# Side-chain swaps in a minibinder against a bacterial DUF4304 protein

The site on this bacterial DUF4304 domain-containing protein posed a mixed chemical problem. Its strands presented hydrophobic side chains among charged groups and polar loops, so a binder had to cover a greasy surface without stranding the polar atoms around it. All structures and binding outcomes described here were computed rather than measured.

Target sequence: MKFKEAVQILGYKLEEKYRDLGFKYKKSDRTLTMHSKNFTYMIAFFSFSGNTNEKIDVDVCYIINRRPYDPSPDADSQVLYHSLWNKGVYLDIANEEKIDTAYTIICKWMDKILIAKLDELCAAE

Starting binder, 63 residues in three helices: MLSEEQIMEARHAVLRDLALIILFKGPQYQDSASRTNEEFRRMARAGRDVRPIARRARRELLR

Computed backbone of the complex, before any changes:
């Protein structure tokens, strides 16, 4: 399984989980993105060149940017990582079992951090 | 030599700026963003100073 295919499986599982909030997986840029009235919420997935069909690692970044679009790096943005990022850990997505584990980690991270932040920001819209 | 905290701070900044590049400048930057992220990991693993990589990502975002 290739990185693009593995991330797509992961991305569509996350889209299904968070569809009611408006998250959609964007295949062309490998992001899971939601647009609210005043904000864009994006999760980006970065590959590793050493990845093979048997070893697939992904890094995950989430940002929240204010609308209308402001390219300034000082715009209202926040980076989110999975709970283990500070130990140099990529998420392993090499097969469906590992994708399900990564999905669980990302959902815990999103539920703990993203949803609370989304509620705060939407209330201020 | 950077502390563990400085490396993690630079990693956060790099990942943030690469995600912003994709958002603001378009998906054609996804491959180069992945290469920059990988370069960061390689340099960090080798004990090299990773702050130039973070500054380069910031410059690309602002260009």
């Amino acid at each position: 399984m290739k990185f693009k295919e593995a991330v797509q499986i992961l991305g569509y599982k996350l889209e299904e989980k968070y569809r009611d909030l408006g998250f959609k997986y964007k295949k062309s840029d490998r992001t899971l993105t939601m647009h609210s009235k005043n904000f864009t919420y994006m999760i980006a997935f970065f590959s590793f060149s050493g990845n093979t069909n048997e070893k697939i690692d992904v890094d995950v970044c989430y940002i929240i940017n204010r609308r209308p679009y402001d390219p300034s790096p000082d715009a209202d943005s926040q980076v989110l990582y999975h709970s283990l990022w500070n130990k140099g850990v990529y998420l392993d997505i090499a097969n469906e079992e590992k994708i399900d584990t990564a999905y669980t980690i990302i959902c815990k991270w999103m539920d703990k951090i993203l949803i609370a932040k989304l509620d705060e920001l939407c209330a201020a819209e | 030599m950077l502390s563990e905290e400085q490396i993690m701070e630079a990693r956060h900044a790099v990942l943030r700026d690469l995600a912003l590049i994709i958002l603001f400048k378009g998906p054609q930057y996804q491959d180069s963003a992945s290469r920059t992220n990988e370069e960061f990991r390689r340099m960090a693993r080798a004990g090299r100073d990773v702050r130039p990589i973070a500054r380069r990502a910031r410059r690309e975002l602002l260009r």

At the start, the binder's first helix laid L15, L18, A19, L20, I22 and L23 across a patch including target M42, F46, C61 and I63. Its second helix supplied hydrogen bonds to target R30, S47, S49 and D59. Each round began from the best design so far. Below, residues belong to the binder unless marked as the target's.

## Round 1: F24I, A33W, R58F

With F24I, A33W and R58F, predicted binding was much weaker. F24 had rested against target N65 and Y69, and A33 against target F46, while R58 had no consistent partner. The variant could not be placed reliably; the lost ring or the bulky tryptophan may have spoiled the fit.

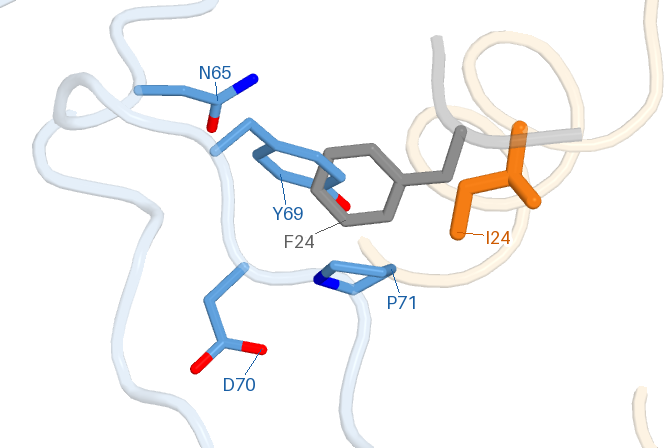
F24I beside target N65 and Y69, with the old side chain gray, the new one orange and target residues blue. Only one of the repeated predictions is pictured each time, with dashes for its possible hydrogen bonds; the description keeps to bonds found in a majority of the models.

## Round 2: L15F, A19L, L20P

L15F, A19L and L20P came out far behind in the prediction. The original residues had covered target F46, C61 and I63, and no convincing complex remained. Added bulk could have crowded this patch, and proline, lacking a backbone NH, could have disrupted the first helix.

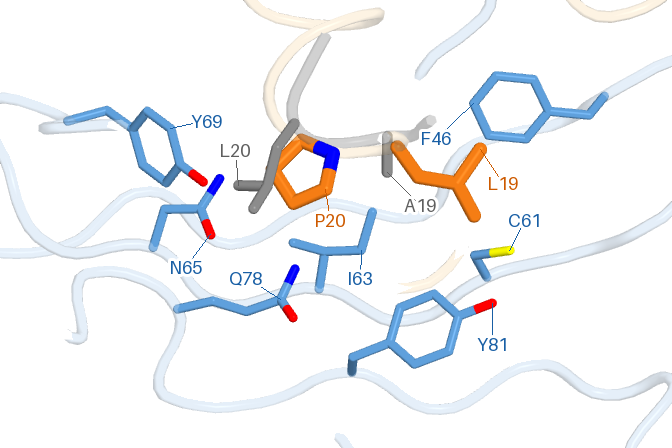
A19L and L20P near target F46, C61 and I63.

## Round 3: L23T, Q30M

After L23T and Q30M, predicted affinity was far lower, and the binder's placement was uncertain. L23 had touched target M42 and N65, while Q30 had hydrogen-bonded to the backbone of target F45. Threonine offered less hydrophobic surface, and methionine probably could not replace that bond.

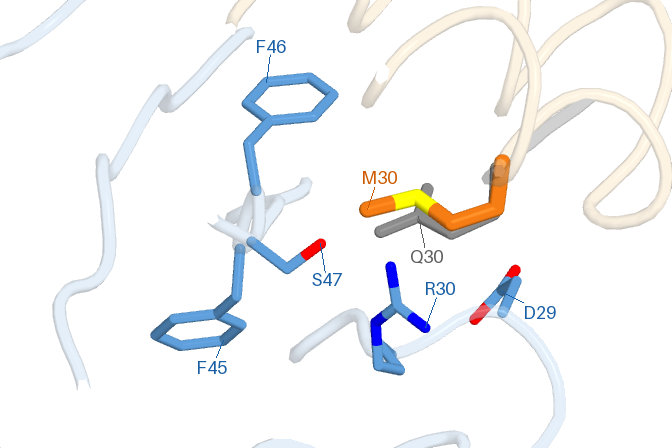
Q30M, superimposed on the earlier pose, near target R30 and F45.

## Round 4: H12Q, L15I, E38Q

H12Q, L15I and E38Q made predicted binding much weaker. H12 had met target Y81, L15 had covered target F46 and C61, and E38 had hydrogen-bonded to target S49. Without a dependable model of the complex, the loss could not be traced to any of these conservative swaps.

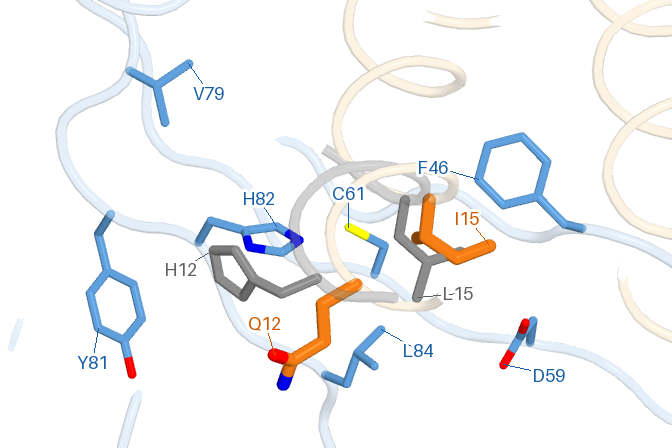
L15I and H12Q among target F46, C61 and Y81.

## Round 5: L18Y, A33G, R41D

L18Y, A33G and R41D came out ahead in the prediction and were carried forward. Y18 kept leucine's contact with target F46, which G33 only grazed. R41 had formed a salt bridge with target D59; D41 instead lay against target F48 and hydrogen-bonded to target S49.

N37 and E38 gained hydrogen bonds to target S47, although S34 lost one to target R30. Removing alanine's methyl may have let the second helix settle differently, but no swap was tested alone.

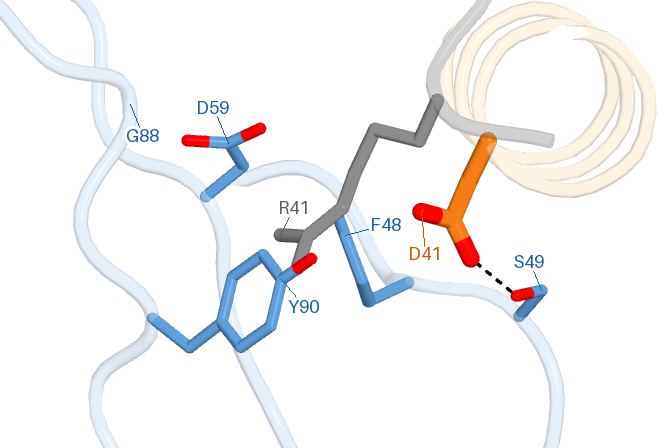
R41D with target F48, S49, D59 and Y90.

## Round 6: L20V, Q30R

Predicted affinity was higher with L20V and Q30R, and both were kept. V20 still touched target I63 but exchanged target V79 for Y69. The new arginine hydrogen-bonded to the backbone of target K27 and S28, which perhaps offset its closeness to the like charge of the target's own R30.

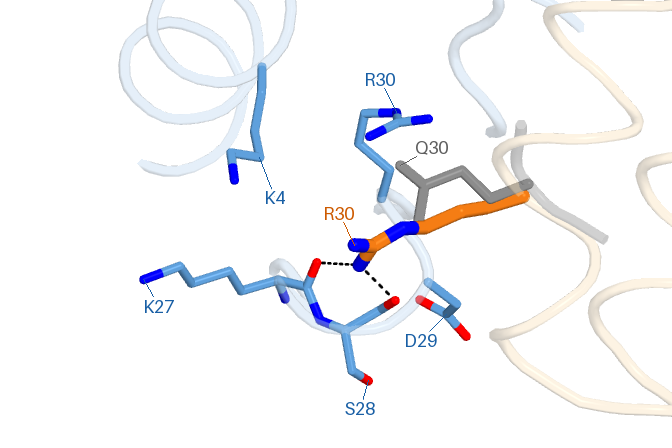
Binder Q30R beside target K27, S28 and R30.

## Round 7: E9D, D31S, R45M

E9D, D31S and R45M left predicted affinity far lower. E9 and R45 had only brushed the target, but D31 had formed a salt bridge with target R30, which serine lost. That seemed the likeliest cause, although the binder also shifted and V20 parted from target I63.

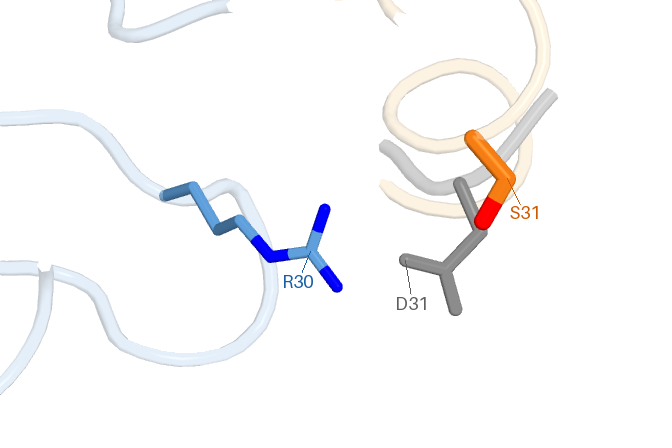
D31S and target R30.

## Round 8: R11H, A19K, F24I

The variant with R11H, A19K and F24I fell far behind in the prediction and had no well-defined docking. R11 had paired with target D59, and F24 had touched target N65 and Y69. Besides risking those contacts, the swaps probably put lysine's charge against hydrophobic target I63.

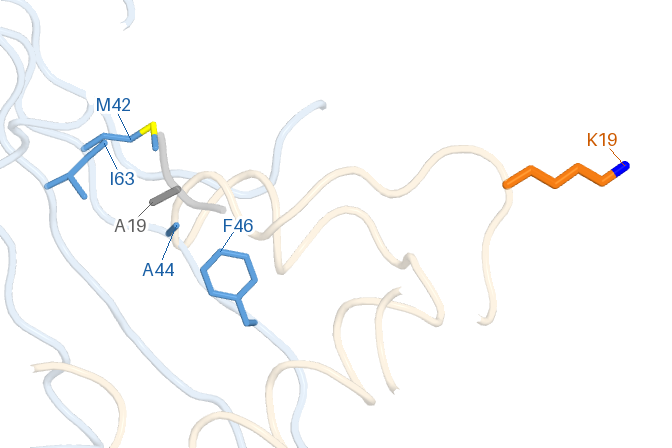
A19K, overlaid on the earlier pose, near target M42, F46 and I63.

## Round 9: A19F, G33F, N37H

Predicted binding was much weaker with A19F, G33F and N37H, and no trustworthy arrangement emerged. Rings replaced tiny residues facing target I63 and F46, suggesting crowding. Histidine may also have broken the hydrogen bonds from N37 to target S47 and D59.

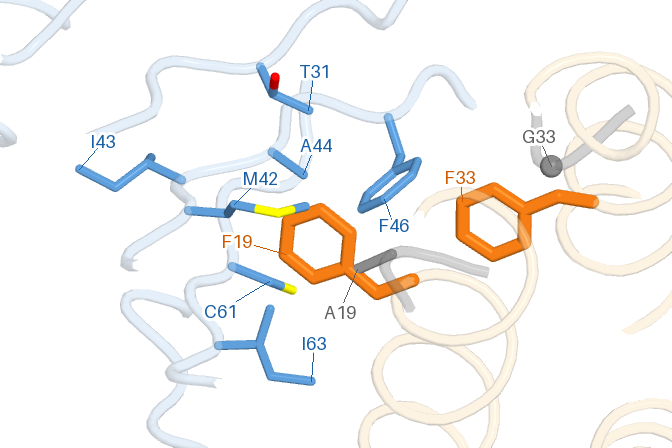
A19F and G33F near target M42, F46 and I63.

## Round 10: L15R, P27V, G33S

L15R, P27V and G33S gave far lower predicted affinity. L15 had nestled among target F46, D59, C61 and V79, P27 against target S28 and D29, and G33 beside target F46. Arginine plausibly suited leucine's largely nonpolar surroundings poorly, but the model was too uncertain to show this.

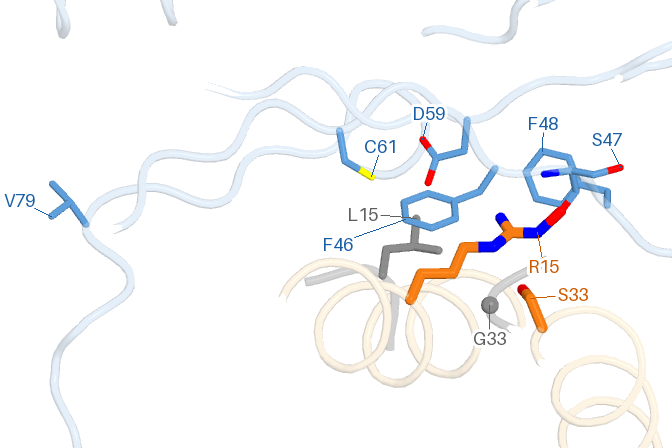
L15R and G33S with target F46, D59, C61 and V79.

## Round 11: E4D, G33L, L61F

Together, E4D, G33L and L61F came out far behind in the prediction, with no credible placement. E4 had skimmed target N86, and L61, on the third helix, had touched target P73. Leucine at 33 may have crowded target F46, though the other swaps could have contributed.

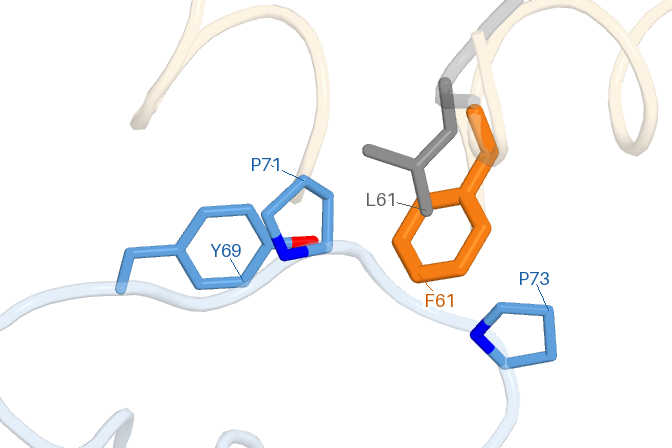
L61F near target Y69, P71 and P73.

## Round 12: A19M, S34D, N37L

For A19M, S34D and N37L, predicted affinity was lower. M19 reached beyond target I63 to neighbors including M42, A44 and F46, and D34 gained a salt bridge with target R30. However, the hydrogen bonds from S34 and N37 vanished, as did packing by Y18 and V20 against target F46 and I63, respectively. The new contacts apparently did not repay those losses.

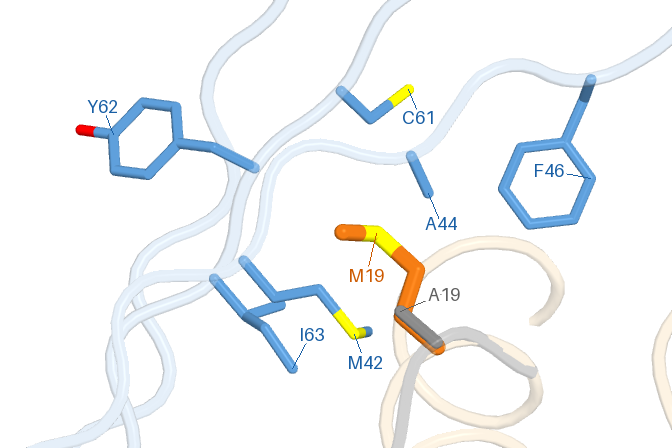
A19M among target M42, A44, F46 and I63.

## Round 13: F24Y, R30A, R45K

With F24Y, R30A and R45K, predicted binding was stronger, and this became the best design so far. Y24 preserved the ring's contacts with target N65 and Y69 and added a hydrogen bond to the backbone of target R66. A30 gave up arginine's hydrogen bonds but removed the like charge beside target R30, bonding to that residue through its own backbone. Either change could have helped, while K45 remained marginal to the interface.

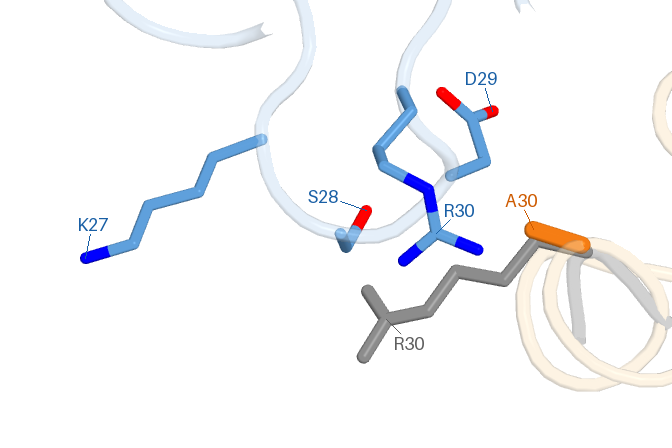
Binder R30A beside target S28, D29 and R30.

## Round 14: Y18E, R42M

Y18E and R42M led to much weaker predicted binding. Y18 had leaned on target F46, and R42 on target S49. The new geometry was unresolved, but a carboxylate would be an unlikely substitute for a ring against phenylalanine.

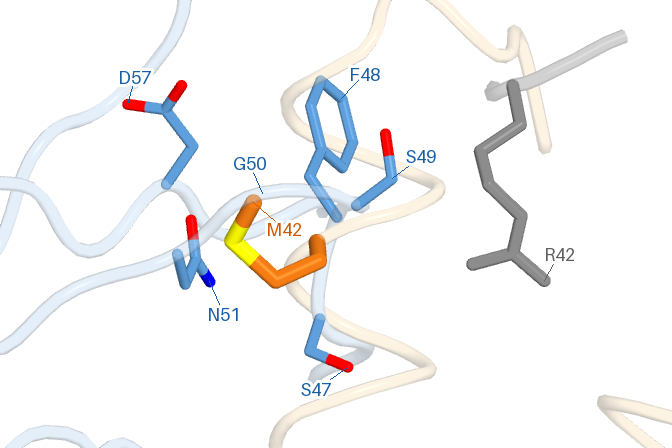
R42M, placed on the earlier pose, near target F48 and S49.

## Round 15: D31A, N37Y, E38F

Predicted affinity was far lower after D31A, N37Y and E38F. Alanine lost the salt bridges to target K4 and R30. Both new rings found packing, and Y37 still bonded to target D59, but positions 34, 37 and 38 all lost hydrogen bonds to target S47. This edge of the site seemed to need polar partners more than bulk.

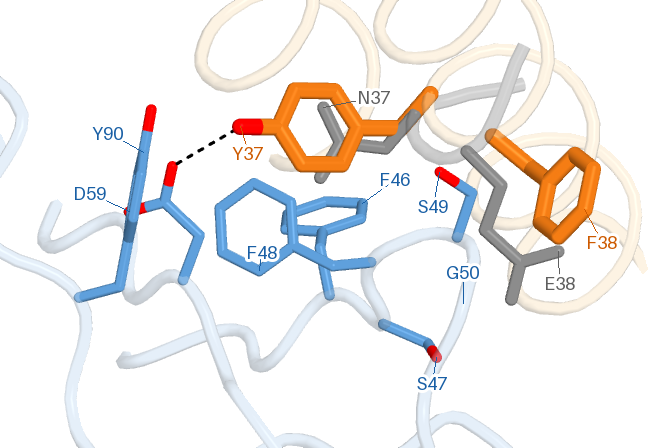
N37Y and E38F with target F46, S47, F48 and D59.

## Round 16: R11L, L15K, Y18W

R11L, L15K and Y18W put the design far behind in the prediction. L11 found target Y81, W18 stayed on target F46, and K15 formed a salt bridge with target D59. Partly burying lysine may have cost more than that pairing returned. Elsewhere, L23 lost contact with target N65, and D41 and R42 no longer packed against target S49.

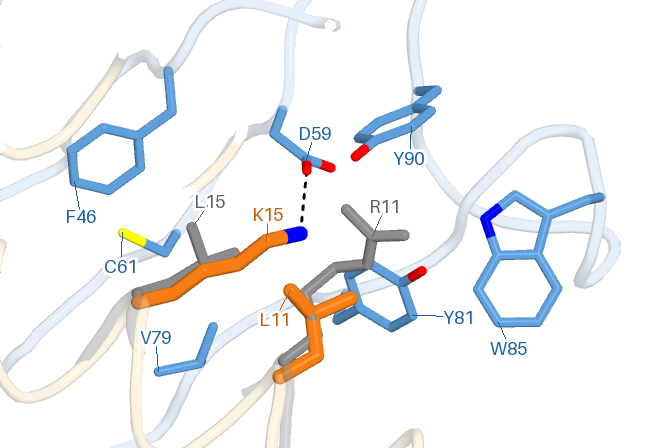
L15K and R11L among target F46, D59 and Y81.

## Round 17: M8N, Y24T, G33M

With M8N, Y24T and G33M, predicted binding became much weaker. N8 lost methionine's contact with target N86, and T24 retained only target Y69. M33 pressed on target F46 while Y18 left it and L15 lost some packing, suggesting that bulk at 33 displaced the first helix.

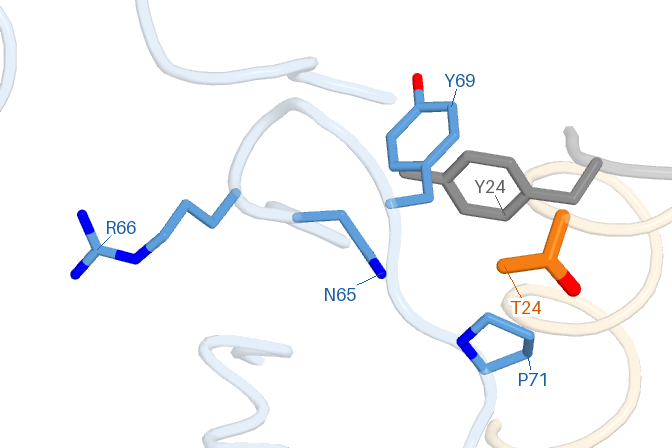
Y24T beside target N65, R66 and Y69.

## Round 18: H12K, A30Q, G33A

H12K, A30Q and G33A produced far lower predicted affinity. K12 touched target N86 in place of histidine's contacts with target S77 and V79, and Q30 bonded to the backbone of target F45. A33 met target F46, while S34 lost its bond to target S47. Even a methyl may have lifted the second helix, though its effect was not isolated.

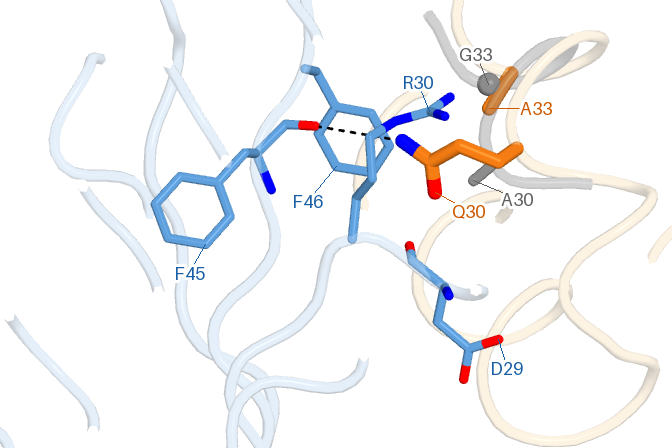
A30Q and G33A near target R30, F45 and F46.

## The resulting design and the target's preferences

The best design overall came from round 13, with predicted binding much stronger than at the start. Its net swaps were L18Y, L20V, F24Y, Q30A, A33G, R41D and R45K.

Final sequence: MLSEEQIMEARHAVLRDYAVIILYKGPQYADSGSRTNEEFDRMAKAGRDVRPIARRARRELLR

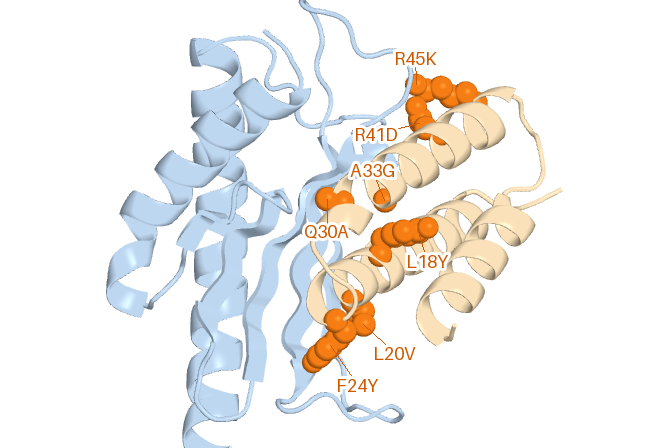
The final complex, with the target pale blue, the binder pale orange and side chains differing from the start as orange spheres.

Because swaps always came in groups, preferences at single positions remained inferences. On the first helix, the predictions favored a fitted hydrophobic face over target F46, C61 and I63: leucine at 15 and 23, a small alanine at 19, aliphatic residues at 20 and 22, and tyrosine at 18. Position 24 did best with a ring that could also hydrogen-bond.

On the second helix, they favored alanine at 30, glycine at 33 and an acid at 31 facing target K4 and R30. Polar S34, N37, E38 and D41 supplied the hydrogen bonds to target S47, S49 and D59. The predictions disfavored designs that enlarged 19 or 33, put charge at 15, 18 or 19, removed the ring at 24 or the acid at 31, or traded those hydrogen bonds for hydrophobic bulk.